How can a small protein grip a surface where strands, a helix and loops mix greasy side chains with charged ones? Covering the first kind is favorable, but covering the second strips away water that new partners must replace. A 77-residue minibinder faces this problem on a thioesterase domain-containing protein from Pseudomonadota.

The target sequence is: MSERFFEAIAAGKLPPPECAKTLGLEIIAYDLDAHTVELGFDGKPEFANPIGIVQGGFLSAMLDDCMGLASATMMNVGEFAPTLALNVQFHRPAKIGKLKGFGRVTMRGKEIFHLAGELFQDDKLVATANATSLFRKIAL

The binder starts as: SRLADYAVDAVVERQFNGRYAAWAVYRRRDDPRRRIRVLVGIFETHEEAIAALRRHVRDWLDHPEPLLRRIDRLAAQ

The predicted pose of the binder on its target:
């Protein structure tokens, strides 16, 4: 059930959300059994300061997407998990250009996902993150 | 992980906008339910997607180590 939902998203069967377009998000690999995702992102010029360093807020949004899509591998249509807490450590500056991110579910409780994310540029670690999110169903 | 531990399948999916996503699907031979999906590219035609998948598999057979590292990372929890 959840595999068909995530597979449809990954296959591009649905239009991407506007935030994904803004970040240049692309799902480039995933494992539905390990609940892991590999994403591509664009570090666009409009995200950068005058010396070309991508602002940490945009890197944080990329990491939130990594972890959110990892949790989506465990969900069906009508289910969602808004982020409750997002903690980011910045290790290296990111320049304008492509980035690659990873997301995984580290633990799932009844209501709470525990998530981890990593962001790379040119195979160097730029940032890491942990998050919690609240599992919800849309009431019909 | 080794080259011989995986079978690879080719899948082409038509996207909502009419473009074609080329996926390589890696399954462990000792647990074929474990499937790791790798995007090879997105193309304007089905034929371009198939050609890209052929190149991807050839590259994997010739130089498997970069892809095996990606697969191992994705399979780890």
């Amino acid at each position: 059930m959840s595999e068909r939902f995530f597979e449809a998203i990954a296959a591009g069967k649905l239009p991407p959300p506007e935030c994904a377009k803004t970040l240049g998000l692309e799902i480039i690999a995933y494992d539905l059994d390990a609940h892991t995702v590999e994403l591509g992102f664009d570090g666009k010029p409009e995200f950068a300061n005058p010396i070309g360093i991508v602002q940490g807020g945009f890197l944080s949004a990329m990491l939130d997407d990594c972890m959110g899509l990892a949790s989506a591998t465990m969900m069906n249509v009508g289910e969602f998990a808004p982020t409750l807490a997002l903690n980011v450590q910045f290790h290296r500056p990111a320049k304008i250009g492509k980035l690659k991110g990873f997301g995984r579910v580290t633990m799932r409780g009844k209501e709470i996902f525990h998530l981890a994310g990593e962001l790379f540029q040119d195979d160097k670690l730029v940032a890491t993150a942990n998050a919690t999110s609240l599992f919800r169903k849309i009431a019909l | 992980s080794r080259l011989a531990d995986y079978a690879v399948d080719a899948v082409v999916e038509r996207q909502f906008n009419g473009r074609y996503a080329a996926w390589a699907v890696y399954r462990r031979r000792d647990d074929p339910r474990r499937r790791i999906r790798v995007l090879v590219g997105i193309f304007e035609t089905h034929e371009e997607a198939i050609a890209a998948l052929r190149r991807h598999v050839r590259d994997w057979l010739d130089h498997p180590e970069p892809l095996l590292r990606r697969i191992d990372r994705l399979a780890a929890q």

Every structure and binding outcome here is a computed prediction, and none comes from an assay. Each mutant changes the binder and is compared with the baseline, the best design up to that point.

Is I36L/R37K/R73Y predicted to bind better or worse than the starting baseline? Far worse. In the baseline, binder Ile36 rests on target Asp31, binder Arg37 pairs backbones with target Tyr30 and forms a salt bridge to target Glu7, and binder Arg73 meets target Phe102, Phe120 and Glu118. The mutant cannot be placed reliably, so the damaging change is unknown.

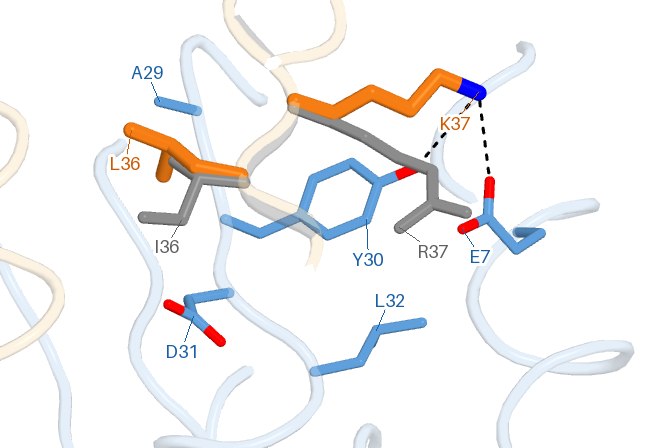
R37K and I36L are shown near target Glu7, Tyr30 and Asp31, with old side chains gray, new ones orange and target residues blue. Each close-up shows one of several predicted models, with close polar atoms joined by dashes; the description keeps to bonds found in a majority of the models.

Before A21I/R70Y/L74H goes on an order sheet, is it expected to hurt binding? Yes, predicted binding suffers badly, and no dependable pose emerges. Binder Ala21 only grazes target Ala11, but binder Arg70 pairs with target Glu38, and binder Leu74 nestles against target Ala29, Thr36 and Val37. Tyrosine removes a charge, and polar histidine may fit leucine's place poorly.

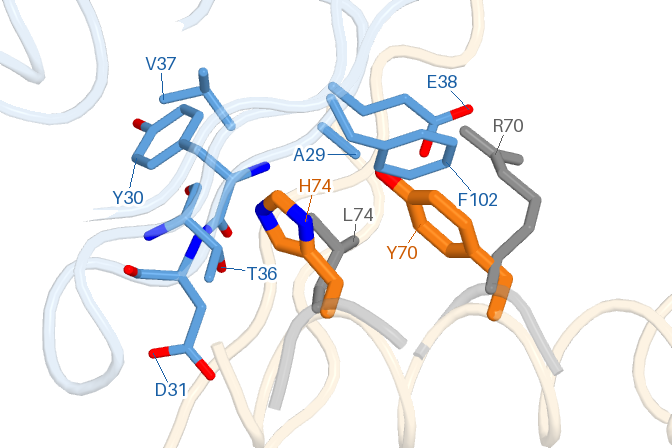
L74H and R70Y are laid onto the earlier pose beside target Ala29, Thr36, Val37 and Glu38.

Is I36V/A75T a poorer binder than the baseline? No, it is predicted to be a better one, and both changes carry forward. The smaller binder Val36 still lies against target Asp31, while binder Thr75, like the alanine, only brushes target Asp31 and Ala34. Binder Leu74 loses its contact with target Ala29. These contacts do not explain the gain.

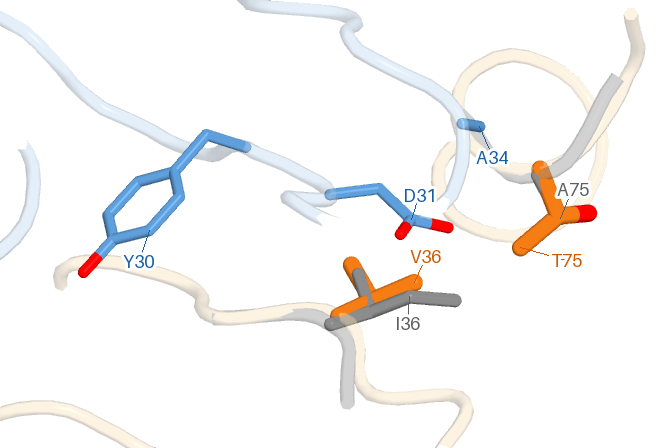
I36V and A75T appear with target Tyr30, Asp31 and Ala34.

Does R34H/L39I hurt binding? Yes, predicted binding falls sharply. In a binder loop, mostly neutral histidine gives up arginine's salt bridge to target Asp33. On the third strand, binder Ile39 keeps the backbone hydrogen bond to target Ile28 but loses leucine's contact with target Glu26. Binder Glu13 and Arg14 also lose their salt bridge and backbone hydrogen bond, respectively, to target Lys13.

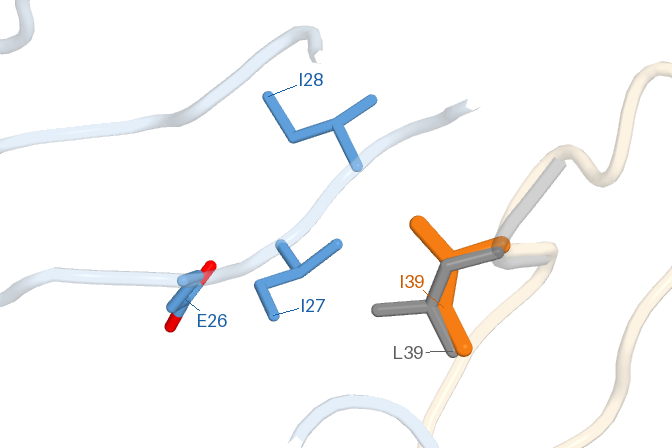
L39I is shown beside target Glu26, Ile27 and Ile28.

True or false: F16I/R73D and the baseline bind about equally? False; the mutant is predicted to bind far worse and has no reliable pose. Binder Phe16 spreads over the target loop at Leu14, Pro15 and Pro16, and binder Arg73 lies on target Phe102. Aromatic rings stack well on proline, which isoleucine may not match, and aspartate probably lacks arginine's reach.

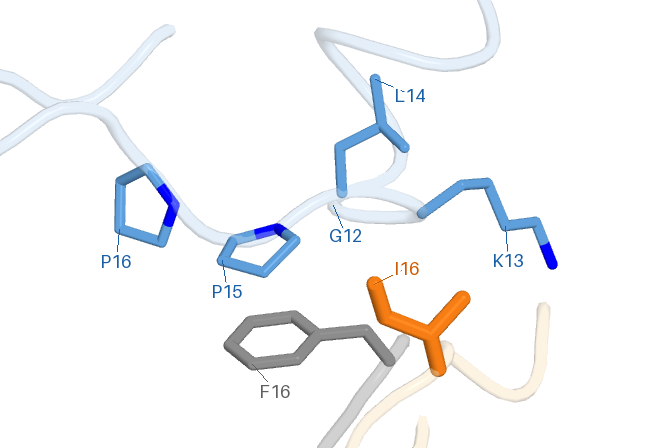
F16I is laid onto the earlier pose near target Leu14, Pro15 and Pro16.

Does Q15Y/R37N leave predicted binding better or worse than the baseline's? Worse. Binder Tyr15 keeps glutamine's contact with target Gly12, adds target Ala11 and hydrogen-bonds to the backbone of target Ala10. Binder Asn37 holds target Tyr30 but loses the salt bridge to target Glu7, and the links to target Lys13 disappear. Neither change can be blamed alone.

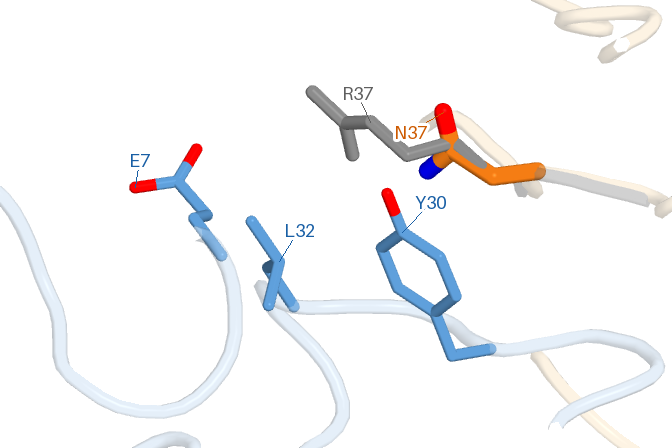
R37N appears with target Glu7, Tyr30 and Leu32.

Before anyone orders R35Y/R70V, is it expected to hurt binding? Yes, severely, and the mutant finds no trustworthy placement. Binder Arg35 merely skims target Tyr30, Asp31 and Leu32, whereas valine at binder position 70 cannot form the salt bridge to target Glu38 and is less suited to a helix. That makes R70V a plausible but unproven cause.

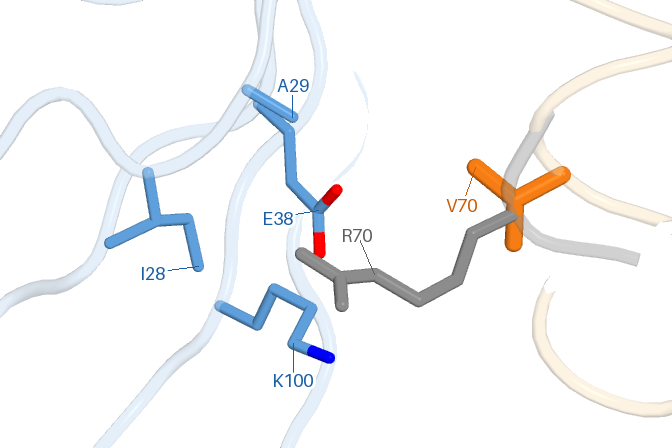
R70V is laid onto the earlier pose near target Glu38 and Lys100.

Is Q15R/F16Y a poorer binder than the baseline? No, it is modelled as a better binder and becomes the baseline. Binder Arg15 still touches target Gly12 and adds a salt bridge to target Glu26, which binder Leu39 stops touching. Binder Tyr16 preserves phenylalanine's loop packing and backbone hydrogen bond to target Gly12. The new charge pair may explain the gain, though neither change is tested alone.

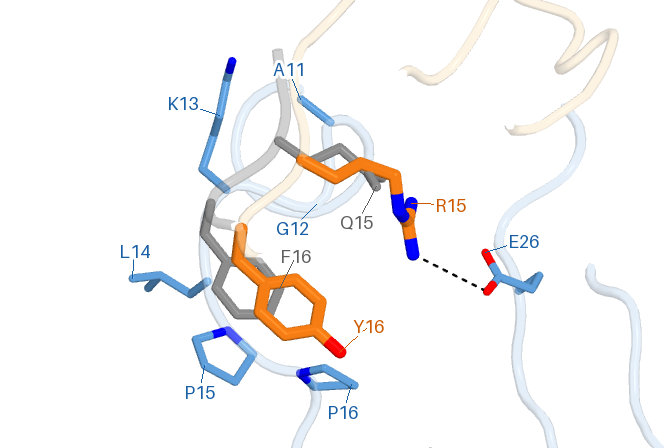
F16Y and Q15R are shown with target Gly12, Leu14, Pro15, Pro16 and Glu26.

Does Y16S/R37F/R73E hurt binding? Yes, the predicted loss is large. Binder Ser16 gives up the ring's packing and the backbone bond, scarcely reaching target Gly12. Binder Phe37 trades the salt bridge to target Glu7 for contact with target Leu32, while binder Glu73 leaves target Phe120 and only grazes target Phe102. The links to target Lys13 go too, so the losses probably add up.

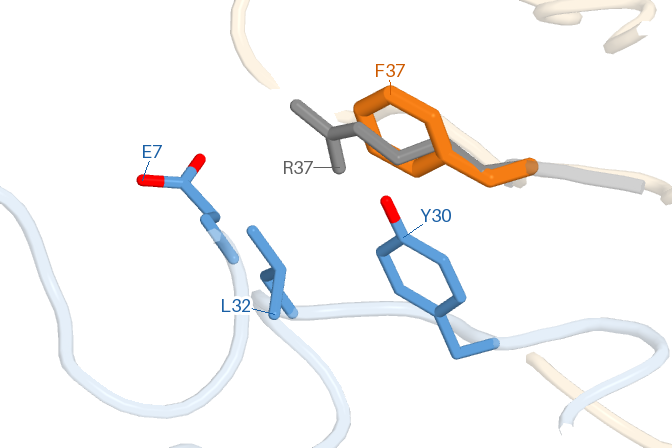
R37F appears beside target Glu7, Tyr30 and Leu32.

R34H/R73W and the baseline bind about equally: true or false? False; the mutant is predicted to bind worse. Binder position 34 is marginal to the interface with either side chain, and binder Trp73 covers target Phe102 and Phe120 as arginine does. Binder Arg37 gains a hydrogen bond to target Tyr30 while binder Arg14 loses one to target Lys13. The contacts give no clear cause.

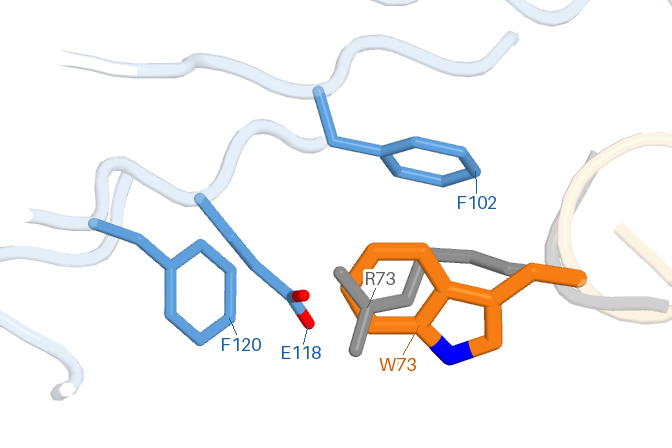
R73W is shown with target Phe102, Glu118 and Phe120.

Is R15S/R35I expected to bind better or worse than the baseline? Worse. Short, neutral binder Ser15 keeps target Gly12 but loses the salt bridge to target Glu26, while binder position 35 remains peripheral. Binder Arg14 also releases target Lys13. Restored packing on target Glu26 and Ala29 apparently does not compensate, which fits a useful role for binder Arg15.

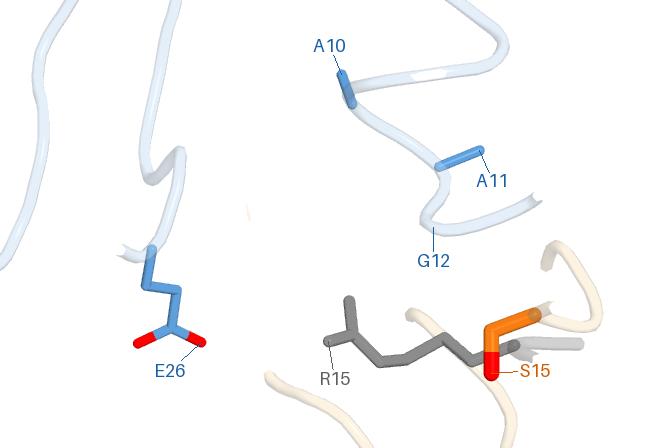
R15S appears near target Ala11, Gly12 and Glu26.

Before E13S/V36N goes on an order sheet, does it hurt predicted binding? Yes, greatly. On the first strand, binder Ser13 loses glutamate's salt bridge to target Lys13 and most of its contact with target Ala11. Binder Asn36 replaces packing on target Asp31 with a hydrogen bond, and binder Leu74 loses packing on target Thr36 and Val37. The new bond seems a poor exchange.

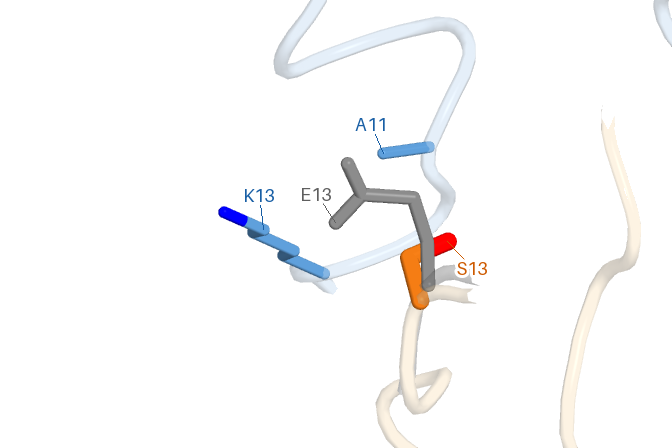
E13S is shown beside target Ala11 and Lys13.

Is R34K/R37N/L67Q a poorer binder than the baseline? No, it is computed to be a better one, and all three changes are kept. Binder Lys34 forms a salt bridge to target Asp33, which the baseline's arginine only brushes. Binder Asn37 loses target Glu7 but keeps the backbone pairing with target Tyr30, and binder position 67 makes no steady contact before or after. R37N also appears in a losing mutant, so context seems to matter: here the links to target Lys13 survive.

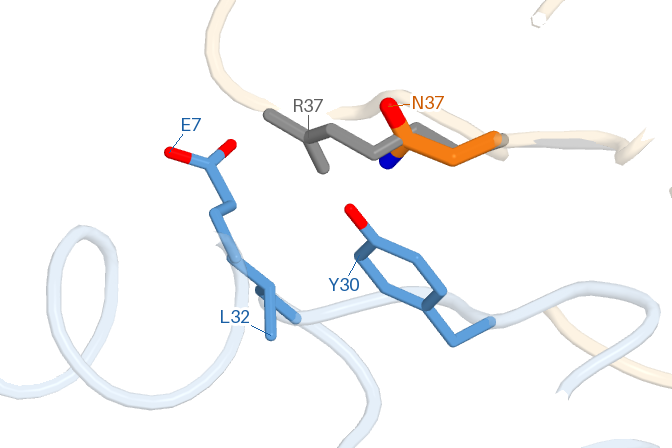
R37N is shown near target Glu7, Tyr30 and Leu32.

Does R33E/R70E hurt binding? Yes, predicted binding drops steeply, leaving no credible pose. Binder Arg33 has no steady target partner, but R70E puts a negative charge where arginine pairs with target Glu38. Turning attraction into repulsion is a likely cause.

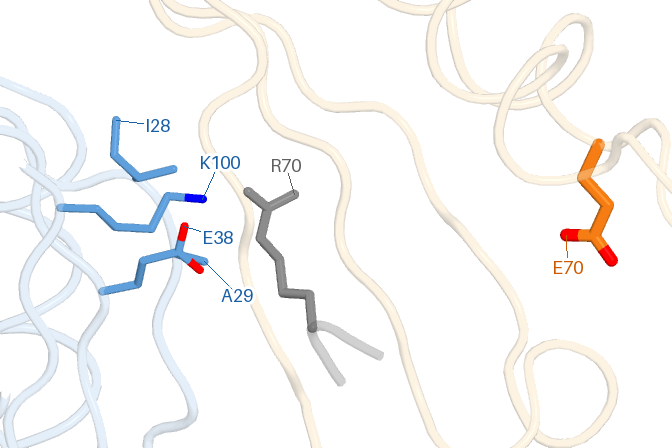
R70E is laid onto the earlier pose beside target Glu38 and Lys100.

True or false: E13I/Y16K/R73K binds about as well as the baseline? False; it is predicted to bind far worse, and its pose shifts. Binder Ile13 cannot form the salt bridge to target Lys13. Binder Lys16 contacts that same lysine and abandons target Gly12, Leu14, Pro15 and Pro16. Binder Lys73 keeps target Phe102 and gains a salt bridge to target Glu118, apparently too little to offset the loop losses.

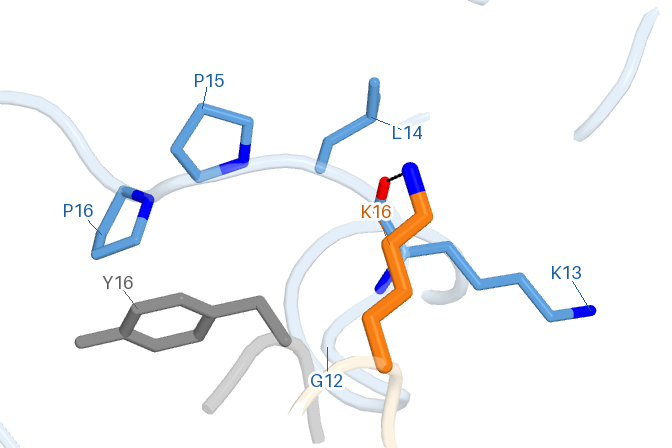
Y16K appears with the target loop from Gly12 to Pro16.

Does Y6G/N37P/T75S leave predicted binding better or worse than the baseline's? Far worse, with no settled placement. Binder Tyr6 and Thr75 have little or no target contact, but binder Asn37 pairs backbones with target Tyr30. Proline lacks an amide hydrogen and distorts strands, so it could break that pairing. Glycine may also loosen the binder's first strand.

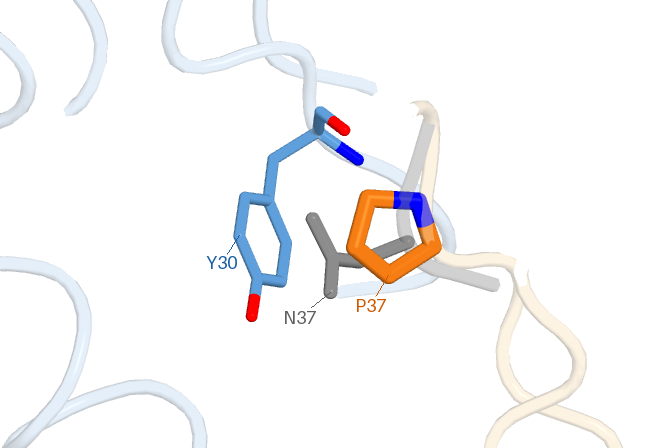
N37P is shown beside target Tyr30.

Before anyone orders Y16R/R35K/A76G, is it expected to hurt binding? Yes, predicted binding suffers. Binder Arg16 keeps the backbone bond to target Gly12 but loses target Pro16 and lies against target Lys13, whose links to binder Glu13 and Arg14 vanish. Like charges may be unwelcome there. Binder Lys35 gains a salt bridge to target Glu7 without rescuing the mutant, and binder position 76 still has no steady contact.

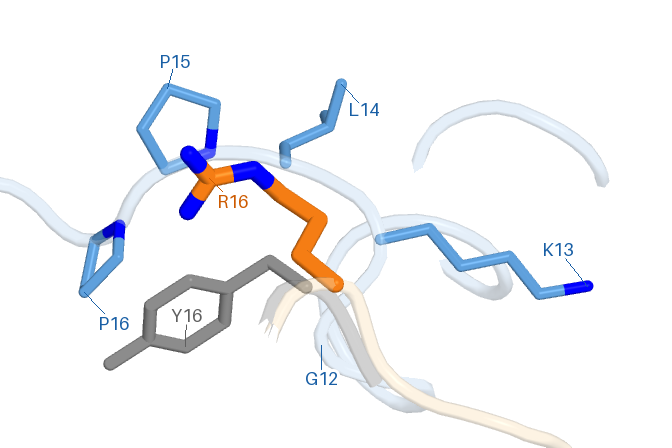
Y16R appears with target Gly12, Lys13, Leu14, Pro15 and Pro16.

The best design overall carries Q15R/F16Y/R34K/I36V/R37N/L67Q/A75T and is predicted to bind far better than the start, with a confidently modelled interface.

Its sequence is: SRLADYAVDAVVERRYNGRYAAWAVYRRRDDPRKRVNVLVGIFETHEEAIAALRRHVRDWLDHPEPQLRRIDRLTAQ

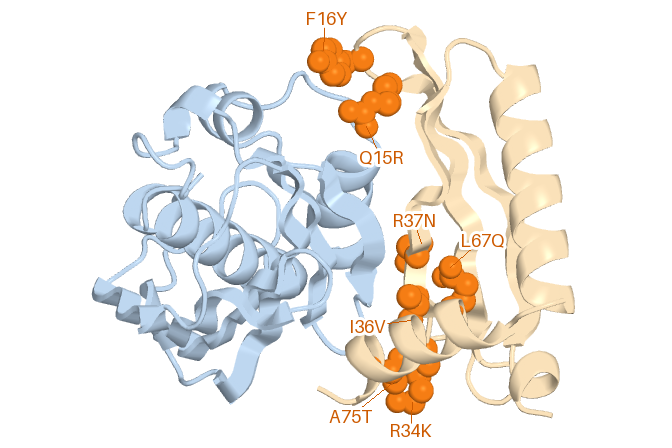
The whole final complex has the target in pale blue and the binder in pale orange, with side chains that differ from the start as orange spheres.

The predictions favor a binder whose third strand pairs backbones with target Tyr30 and Ile28 through positions 37 and 39. Asparagine or arginine serves at 37 and leucine at 39, with a small nonpolar residue at 36, while binder Trp23, never varied, covers target Ala10, Ile27 and Tyr30. At the target's loop, they favor an aromatic ring at binder position 16 and intact links from binder Glu13 and Arg14 to target Lys13. Positive side chains at binder positions 15, 34 and 70 complement target Glu26, Asp33 and Glu38. On the binder's second helix, Arg73 lies on target Phe102, and binder Leu74 supplies nonpolar packing against target Ala29, Thr36 and Val37.

The predictions disfavor proline in the paired strand, a nonaromatic residue at binder position 16, and replacement of binder Glu13, Arg70 or Arg73, even when new contacts appear elsewhere. Because every mutant combines changes, each of these preferences remains an inference.